Designing a nanobody against a plasmid stabilization protein

A proline in a surface loop, with a leucine right beside it, is the landmark of this site on a plasmid stabilization protein from Alicyclobacillaceae. The binder is a nanobody (VHH) of 120 residues. All structures and binding effects described here are predicted by computation, and none is measured in a laboratory.

The target, which may be one domain of the full protein: MIEQVLWSLESLRFLQSITSSHFTPDETSIYRRNLMNEIEQKIIVLGTSMPSKEEQYLGTYRVVVDRHKVYYSLDPLGTVAYIESIKHMRMQ

The starting nanobody: QVQLQESGGGLVQAGGSLRLSCAASGSIRSANAIGWYRQAPGKQRELVAAISSDGSTKYANSVKGRFTISRDNAANTVYLQMNSLKPEDTAVYYCNVFKISGGYTKLEYWGQGTQVTVSS

The predicted pose of the binder on its target:
């Protein structure tokens, strides 16, 4: 069971890059915090149930939260999830 | 930077035993987890056994009761005792060290692997 979620520097930089022409900096900060919480909760709930099938992400697991694909790996005991990368889903 | 060297593989008859060793070139005391993985031809690499810094262990269901992982921090060595070996245990066995440095950086080290072949 996953007991801890850790964030790579790349994934944290992605979160800090989130902007919107419609939100204030404060609203954007709240959105980022809520997104992080939702990502962590979904990872804890899903665990290993959704293995990544994309070639460049083999060996990881994937969850989707609010149009973000989140790729993570586990430590050998399966108690620590490490978020490798986050990508926004393209909506075109 | 840690280098890992596996040893103890070989050919053994079904029902036999082998003990694998993984010698590290540096301290393994700070590793978050150390594991043994195996990969048979045409299959994905799978976890066999893992041991955490606090001594907690995990085993694949297929090896529970037959395999035992242990570590000797002073010798910088991790062991896998394999008893009651079966032909389906035939694989290359890899040692892995998993560490999170500074809270943000995953460091993962792998050995070169050692072949275990179990004849029927």
């Amino acid at each position: 069971m996953i007991e801890q979620v850790l964030w790579s520097l790349e994934s944290l930089r992605f979160l800090q890059s989130i902007t919107s022409s419609h939100f204030t900096p404060d609203e954007t900060s709240i959105y980022r915090r809520n997104l992080m919480n939702e990502i962590e909760q979904k990872i804890i709930v899903l665990g290993t149930s959704m293995p990544s099938k994309e070639e460049q992400y083999l060996g990881t697991y994937r969850v989707v939260v609010d149009r973000h694909k989140v790729y993570y790996s586990l430590d050998p005991l399966g108690t620590v999830a490490y978020i490798e990368s986050i990508k926004h889903m393209r909506m075109q | 930077q840690v280098q890992l060297q596996e040893s103890g593989g070989g050919l053994v008859q079904a029902g036999g035993s082998l003990r694998l060793s993984c010698a590290a070139s540096g301290s393994i005391r700070s590793a978050n987890a150390i594991g043994w993985y195996r990969q048979a031809p045409g299959k994905q690499r799978e976890l066999v056994a893992a041991i955490s810094s606090d001594g907690s262990t995990k085993y694949a269901n297929s090896v529970k009761g037959r395999f035992t992982i242990s570590r000797d921090n002073a010798a910088n060595t991790v062991y896998l005792q394999m008893n009651s070996l079966k032909p389906e245990d035939t694989a290359v066995y890899y040692c892995n060290v998993f560490k999170i440095s500074g809270g943000y950086t995953k460091l993962e080290y792998w050995g070169q692997g050692t072949q275990v072949t179990v004849s029927s």

Numbering is sequential along each chain and follows no antibody scheme. In the starting model, the target's Pro76 meets nanobody Ala33 in CDR1, Leu47 in the framework, Ala50 in CDR2 and Phe98 in CDR3. The target's Leu77 lies against CDR2 residues Ala50, Ser52 and Lys58. Further along CDR3, Ile100, Tyr104 and Lys106 reach the target's strands and a nearby helix. Each step mutates the template, meaning the best nanobody so far, and is compared with it.

The first step puts tyrosine in place of Ile51 in CDR2 and phenylalanine in place of Tyr104 in CDR3, and the pair underperforms badly in silico. In the template, Ile51 only grazes target Leu77, while Tyr104 rests on the target's helix residues Leu9 and Leu12 and makes a backbone hydrogen bond to its Tyr82. The variant has no reliable bound model, and this step alone cannot say which mutation is responsible.

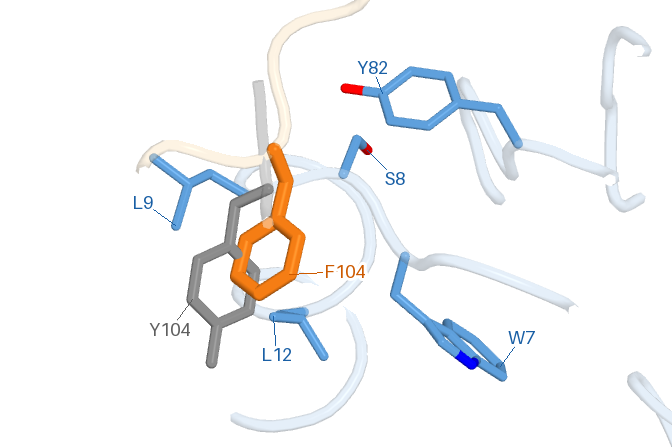
Phenylalanine (new, orange) in place of Tyr104 (old, gray), with target Trp7, Ser8, Leu9, Leu12 and Tyr82 in blue. Each close-up shows one of several predicted models, with close polar atoms joined by dashes; only those that persist from model to model count as bonds in the text.

Methionine in place of Ser52 in CDR2 is expected to reduce affinity sharply. The small serine sits against target Leu77, whereas the methionine variant cannot be placed on the target with confidence. Methionine is usually a good partner for leucine, so the likely problem is a lack of room.

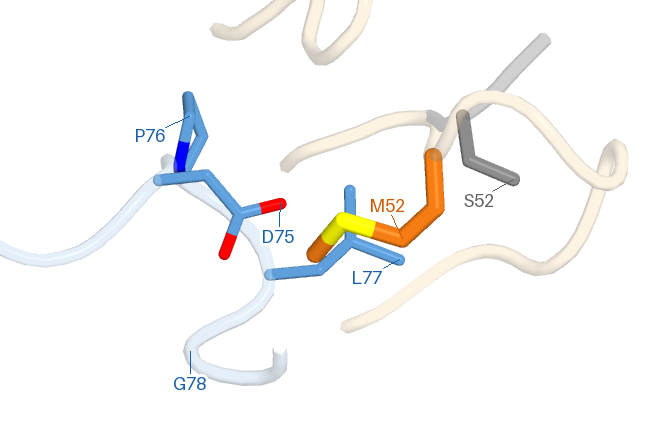
Methionine in place of Ser52, laid onto the template's pose beside target Asp75, Pro76, Leu77 and Gly78.

With tyrosine in place of Ser52, the predicted effect is strongly negative. The serine's contact with target Leu77 again gives way to an uncertain complex. A rigid ring is probably no easier to fit beside the target loop than a flexible chain.

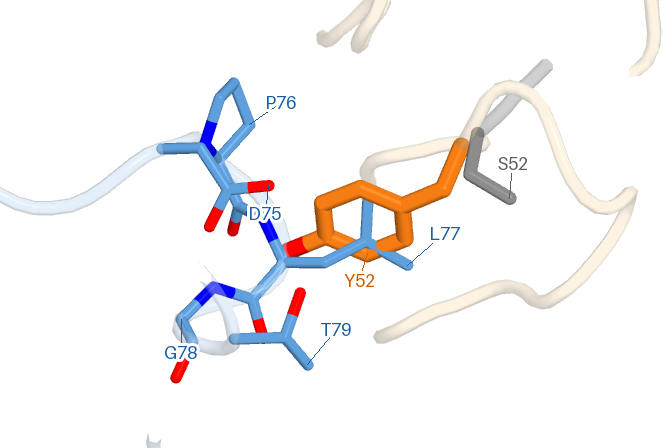
Tyrosine in place of Ser52, laid onto the template's pose beside target residues Asp75 through Thr79.

Alanine in place of Lys58 in CDR2 underperforms in silico. Both residues touch target Leu77, so the partner stays the same. Lysine carries a long hydrocarbon stem beneath its charge, and that stem plausibly covers the leucine better than a lone methyl group can.

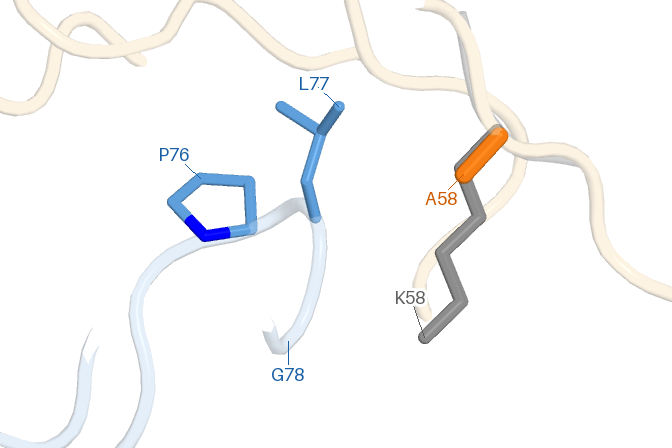
Alanine in place of Lys58, with target Pro76, Leu77 and Gly78.

Alanine in place of Ser52 leaves predicted affinity about the same, and the template keeps its serine. Alanine lies against target Leu77 just as serine does. This suggests that the hydroxyl is dispensable and that small size is what counts here.

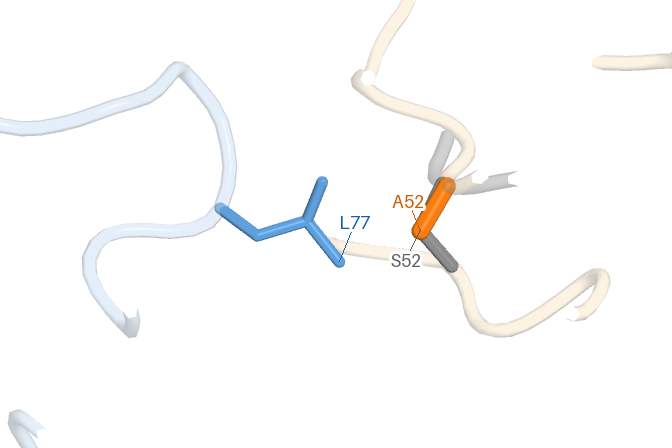
Alanine in place of Ser52, next to target Leu77.

Lysine in place of Tyr104 performs about level with the template in silico and is not kept. The tyrosine's contacts with target Leu9 and Leu12 and its backbone bond to target Tyr82 disappear, and the lysine only brushes the target's Trp7 and Tyr82. Elsewhere, nanobody Ile100 loses target Tyr82, while nanobody Ala33 and Tyr37 pick up target Leu77 and Pro76, respectively. Gains at the loop may offset the losses along CDR3.

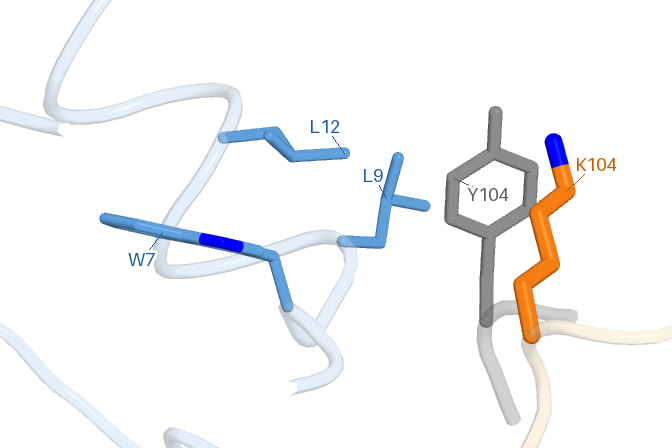
Lysine in place of Tyr104, with target Trp7, Leu9 and Leu12.

Tryptophan in place of Ser52 has a large negative predicted effect. The serine fits against target Leu77, but with tryptophan no dependable binding arrangement emerges. Since methionine and tyrosine behave likewise and alanine is tolerated, a tight limit on size is the simplest reading.

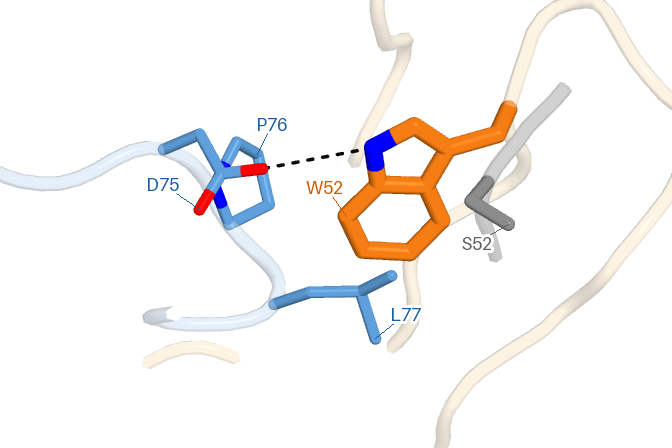
Tryptophan in place of Ser52, with target Asp75, Pro76 and Leu77.

Arginine in place of Ser56 in CDR2 is expected to enhance affinity, and this variant becomes the template. The serine hardly reaches target Leu77, whereas the arginine forms a salt bridge with Glu3, in a loop near the target's N terminus. A long, positively charged side chain apparently recruits an acidic partner that lies beyond serine's reach.

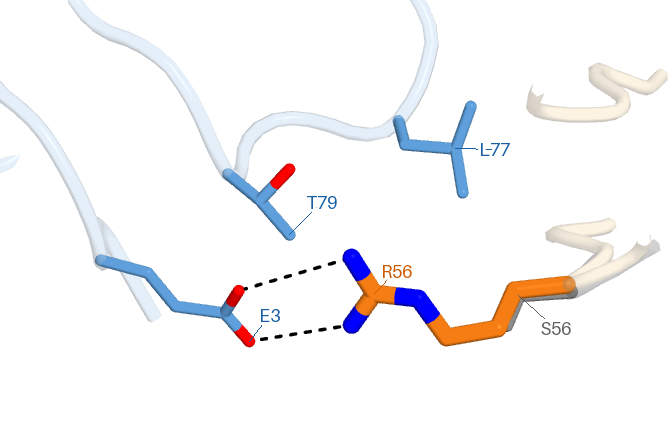
Arginine in place of Ser56, with target Glu3, Leu77 and Thr79.

Threonine in place of Tyr104 makes no clear difference to predicted affinity, so tyrosine stays. Threonine retains the contact with target Leu9 and the backbone hydrogen bond to target Tyr82, but loses target Leu12. A backbone bond needs no particular side chain, and the ring's extra reach seems to add little.

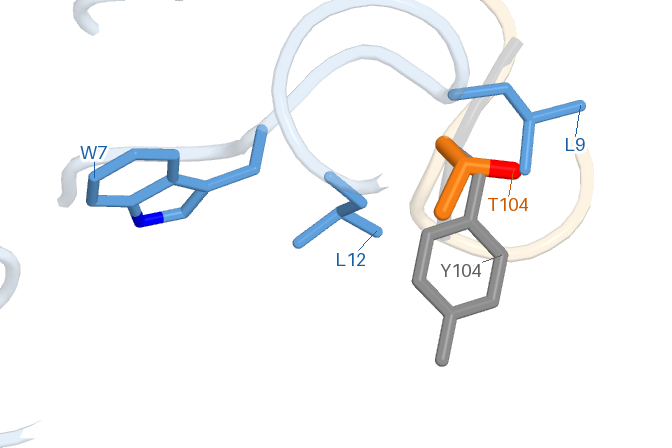
Threonine in place of Tyr104, with target Trp7, Leu9 and Leu12.

Aspartate in place of Asn32 in CDR1 outperforms the template in silico and is carried forward alongside Arg56. Neither residue has a steady contact with the target, so the contacts do not explain the gain. The mutation adds a negative charge with almost no change in shape, which could affect the CDR1 conformation or longer-range electrostatics, but that is conjecture.

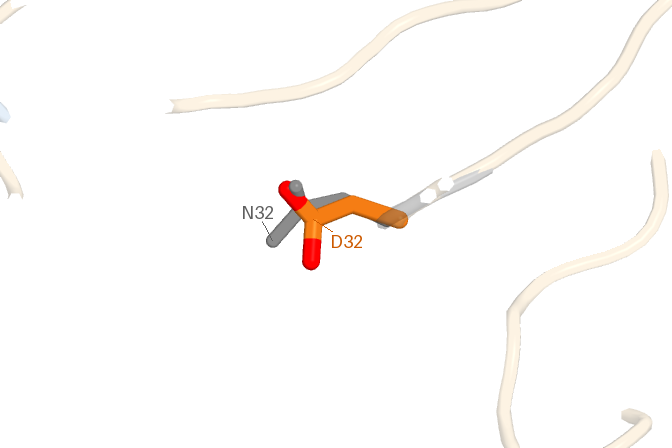
Aspartate in place of Asn32, with no target residue close enough to be drawn.

The next step combines glutamate in place of Ala50 with methionine in place of Arg56, both in CDR2, and is expected to reduce affinity greatly. In the template, Ala50 nestles against target Pro76 and Leu77, and Arg56 pairs with target Glu3. The variant yields no trustworthy complex. Pushing a larger, charged group against the nonpolar loop residues could be costly, as could removing the salt bridge, and the two effects cannot be separated here.

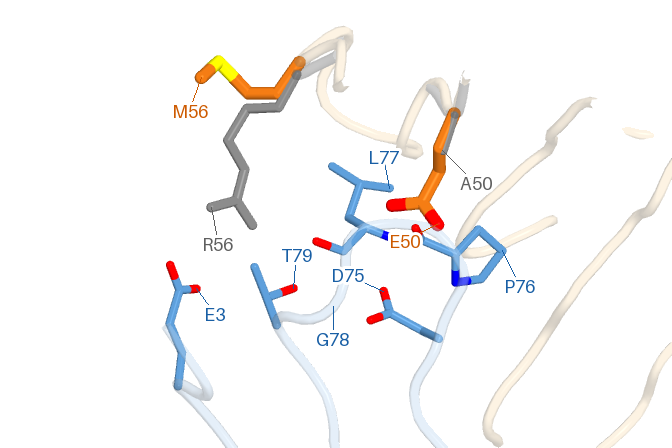
Glutamate in place of Ala50 and methionine in place of Arg56, laid onto the template's pose with target Glu3 and Asp75 through Thr79.

For leucine in place of Ile100 in CDR3, the predicted effect is negative. Isoleucine touches both Leu6 and Tyr82 on the target's strands, while leucine keeps only Leu6. The two side chains are isomers, so the position of the branch probably decides whether both partners can be reached.

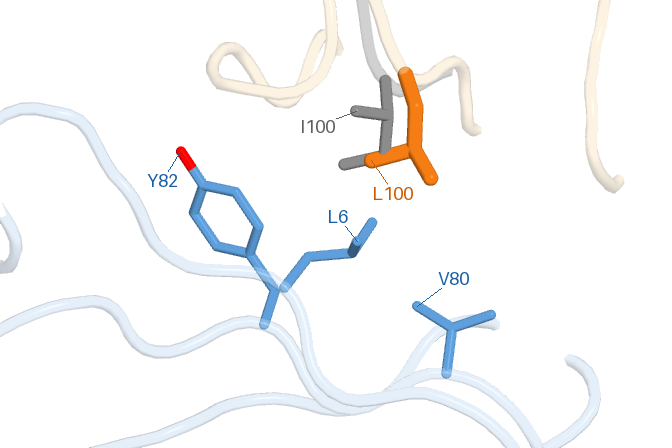
Leucine in place of Ile100, with target Leu6, Val80 and Tyr82.

Serine in place of Arg56 underperforms in silico. This reversion trades the salt bridge with target Glu3 for the original glancing contact with target Leu77. It supports the idea that the charge pair is useful, and that it remains so with Asp32 present in the nanobody.

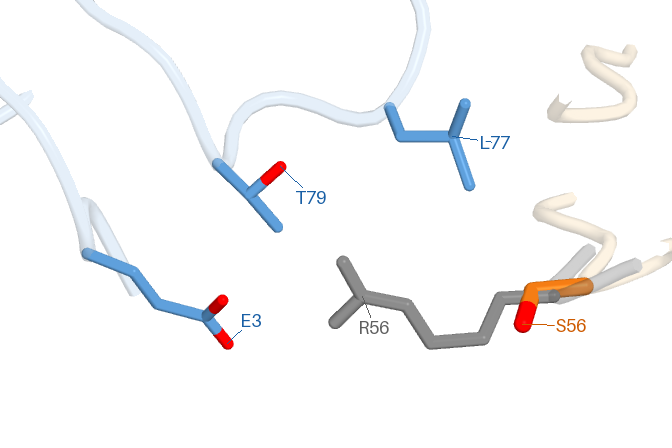
Serine in place of Arg56, with target Glu3, Leu77 and Thr79.

Phenylalanine in place of Tyr104, this time alone, has an essentially neutral predicted effect and is not adopted. The ring still lies on target Leu9 and Leu12, and the backbone bond to target Tyr82 persists, so the hydroxyl appears unnecessary. That points to tyrosine at nanobody position 51 as the likelier cause of the first step's result, although the template has changed since then.

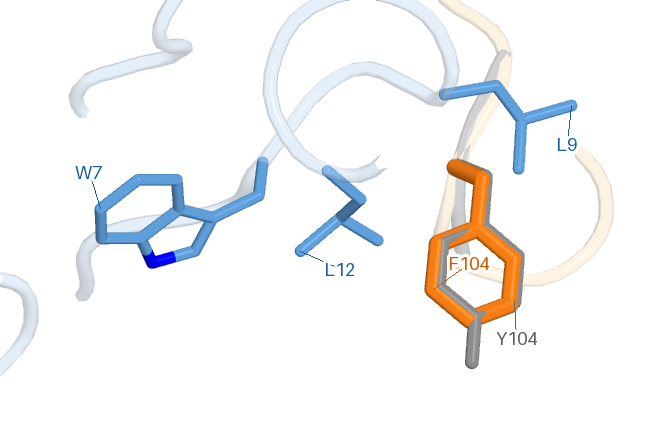
Phenylalanine in place of Tyr104, with target Trp7, Leu9 and Leu12.

Tryptophan in place of Lys106 in CDR3 underperforms by a wide margin in silico. In the current template, the lysine makes a salt bridge with target Glu84 and a hydrogen bond to target Ser73, and it lies along target Tyr82, to which it also makes a backbone hydrogen bond. Tryptophan leans on the target's Leu6, Trp7, Ser8 and Tyr82 but makes none of those polar interactions. The losses spread as well: nanobody Lys58 loses a hydrogen bond to the backbone of target Leu77, and nanobody Ile100 and Tyr104 part from target Tyr82 and Leu9, respectively. The new packing seems a poor substitute for a well-matched amine, and the bulky ring may shift the whole interface.

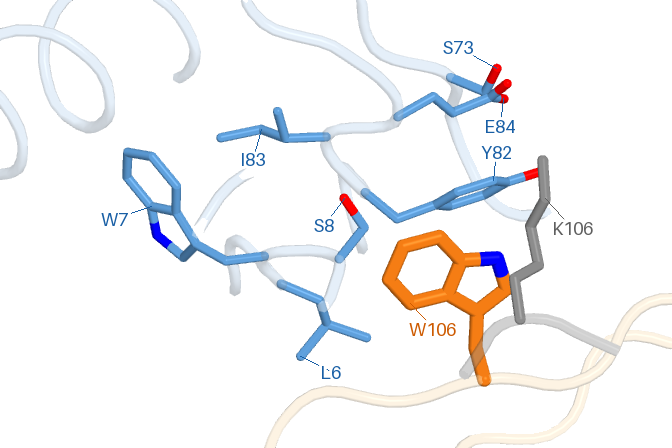
Tryptophan in place of Lys106, with target Leu6, Trp7, Ser8, Ser73, Tyr82 and Glu84.

Tyrosine in place of Arg56 together with glycine in place of Tyr104 is expected to reduce affinity. The salt bridge with target Glu3 is gone, and the new tyrosine only skims target Leu77. Glycine gives up the helix contacts and the backbone bond, keeping faint contact with target Leu6 and Tyr82. As with lysine at 104, nanobody Ala33 and Tyr37 gain contacts on the target loop while nanobody Ile100 loses target Tyr82. Because that rearrangement is neutral in the lysine variant, the missing arginine is the stronger suspect, though glycine may contribute.

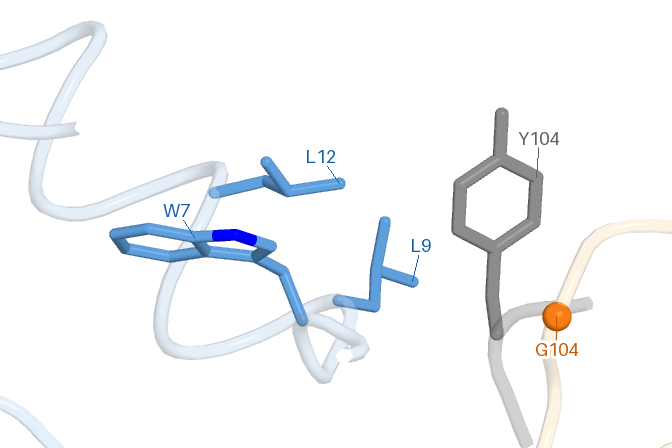
Glycine in place of Tyr104, with target Trp7, Leu9 and Leu12.

When tyrosine in place of Arg56 is paired with leucine in place of Phe98 in CDR3, the predicted effect is severely negative. The template's Arg56 holds target Glu3 and its Phe98 covers target Asp75 and Pro76, but the variant finds no convincing position on the target. The drop exceeds that of the previous step, which shares the mutation at 56. This hints that the aromatic ring at 98 matters, although leucine is not tested alone.

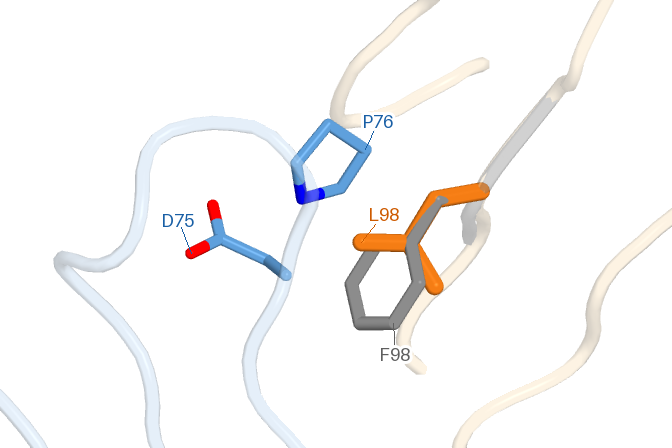
Leucine in place of Phe98, laid onto the template's pose with target Asp75 and Pro76.

Aspartate in place of Thr57 in CDR2, combined with lysine in place of Thr105 in CDR3, underperforms in silico. Before and after, position 57 makes only marginal contact with target Leu77, as does position 105 with target Tyr82. The contacts offer no explanation, and neither new charge can be singled out.

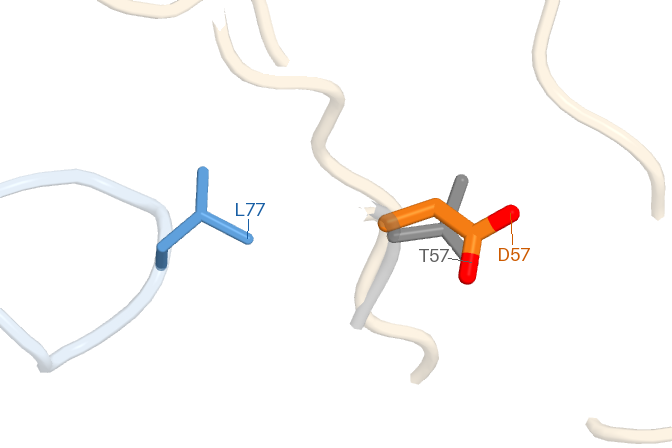
Aspartate in place of Thr57, next to target Leu77.

Tryptophan in place of Phe98 with isoleucine in place of Thr105, both in CDR3, is expected to enhance affinity, and the pair joins the template. Tryptophan keeps the contacts with target Asp75 and Pro76 and extends to Val80 on the adjoining target strand. Isoleucine lightly touches target Tyr82, as threonine does, and also grazes target Leu9. The larger ring covering more nonpolar surface is an appealing explanation, but the predicted gain belongs to the two mutations together.

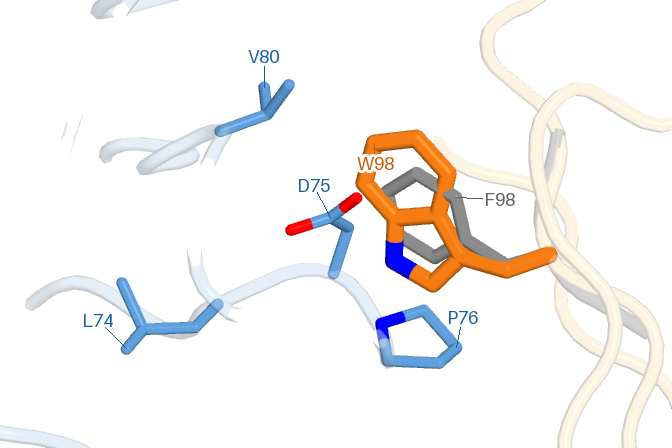
Tryptophan in place of Phe98, with target Leu74, Asp75, Pro76 and Val80.

That variant is the best design overall, and it far outperforms the starting nanobody in silico, with a confidently predicted interface. It carries aspartate in place of Asn32, arginine in place of Ser56, tryptophan in place of Phe98 and isoleucine in place of Thr105.

The final nanobody: QVQLQESGGGLVQAGGSLRLSCAASGSIRSADAIGWYRQAPGKQRELVAAISSDGRTKYANSVKGRFTISRDNAANTVYLQMNSLKPEDTAVYYCNVWKISGGYIKLEYWGQGTQVTVSS

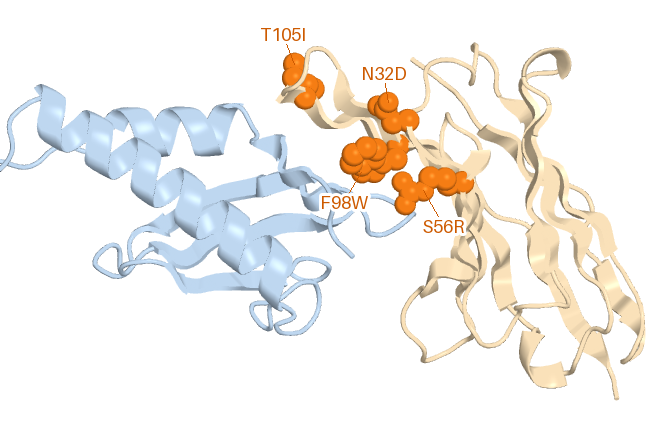
The whole final complex, with the target in pale blue, the nanobody in pale orange and the side chains that differ from the start as orange spheres.

Taken together, the predictions favor a binder that fits closely around the target's Pro76 and Leu77. Nanobody Ala33, Leu47 and Ala50 line that loop, along with a small residue at 52, either serine or alanine. Lysine at 58 both lies against the target leucine and hydrogen bonds to its backbone. A large aromatic is favored at nanobody position 98, with tryptophan doing best in the company of isoleucine at 105. Beyond the loop, the models favor isoleucine at 100 to span target Leu6 and Tyr82, and two well-placed positive charges: arginine at 56 for target Glu3, and lysine at 106 for target Glu84 and Ser73. Aspartate at nanobody position 32 is also favored, for reasons the contacts do not reveal, while position 104 is permissive and accepts phenylalanine, threonine or lysine about as well as tyrosine.

On the nanobody, the predictions argue against bulk at 52, trimming 58 to alanine, leucine at 100, and giving up the charged side chain at 56 or 106. Tyrosine at 51, glutamate at 50, leucine at 98, glycine at 104, and aspartate at 57 with lysine at 105 also call for caution, though the evidence against them comes only from paired mutations.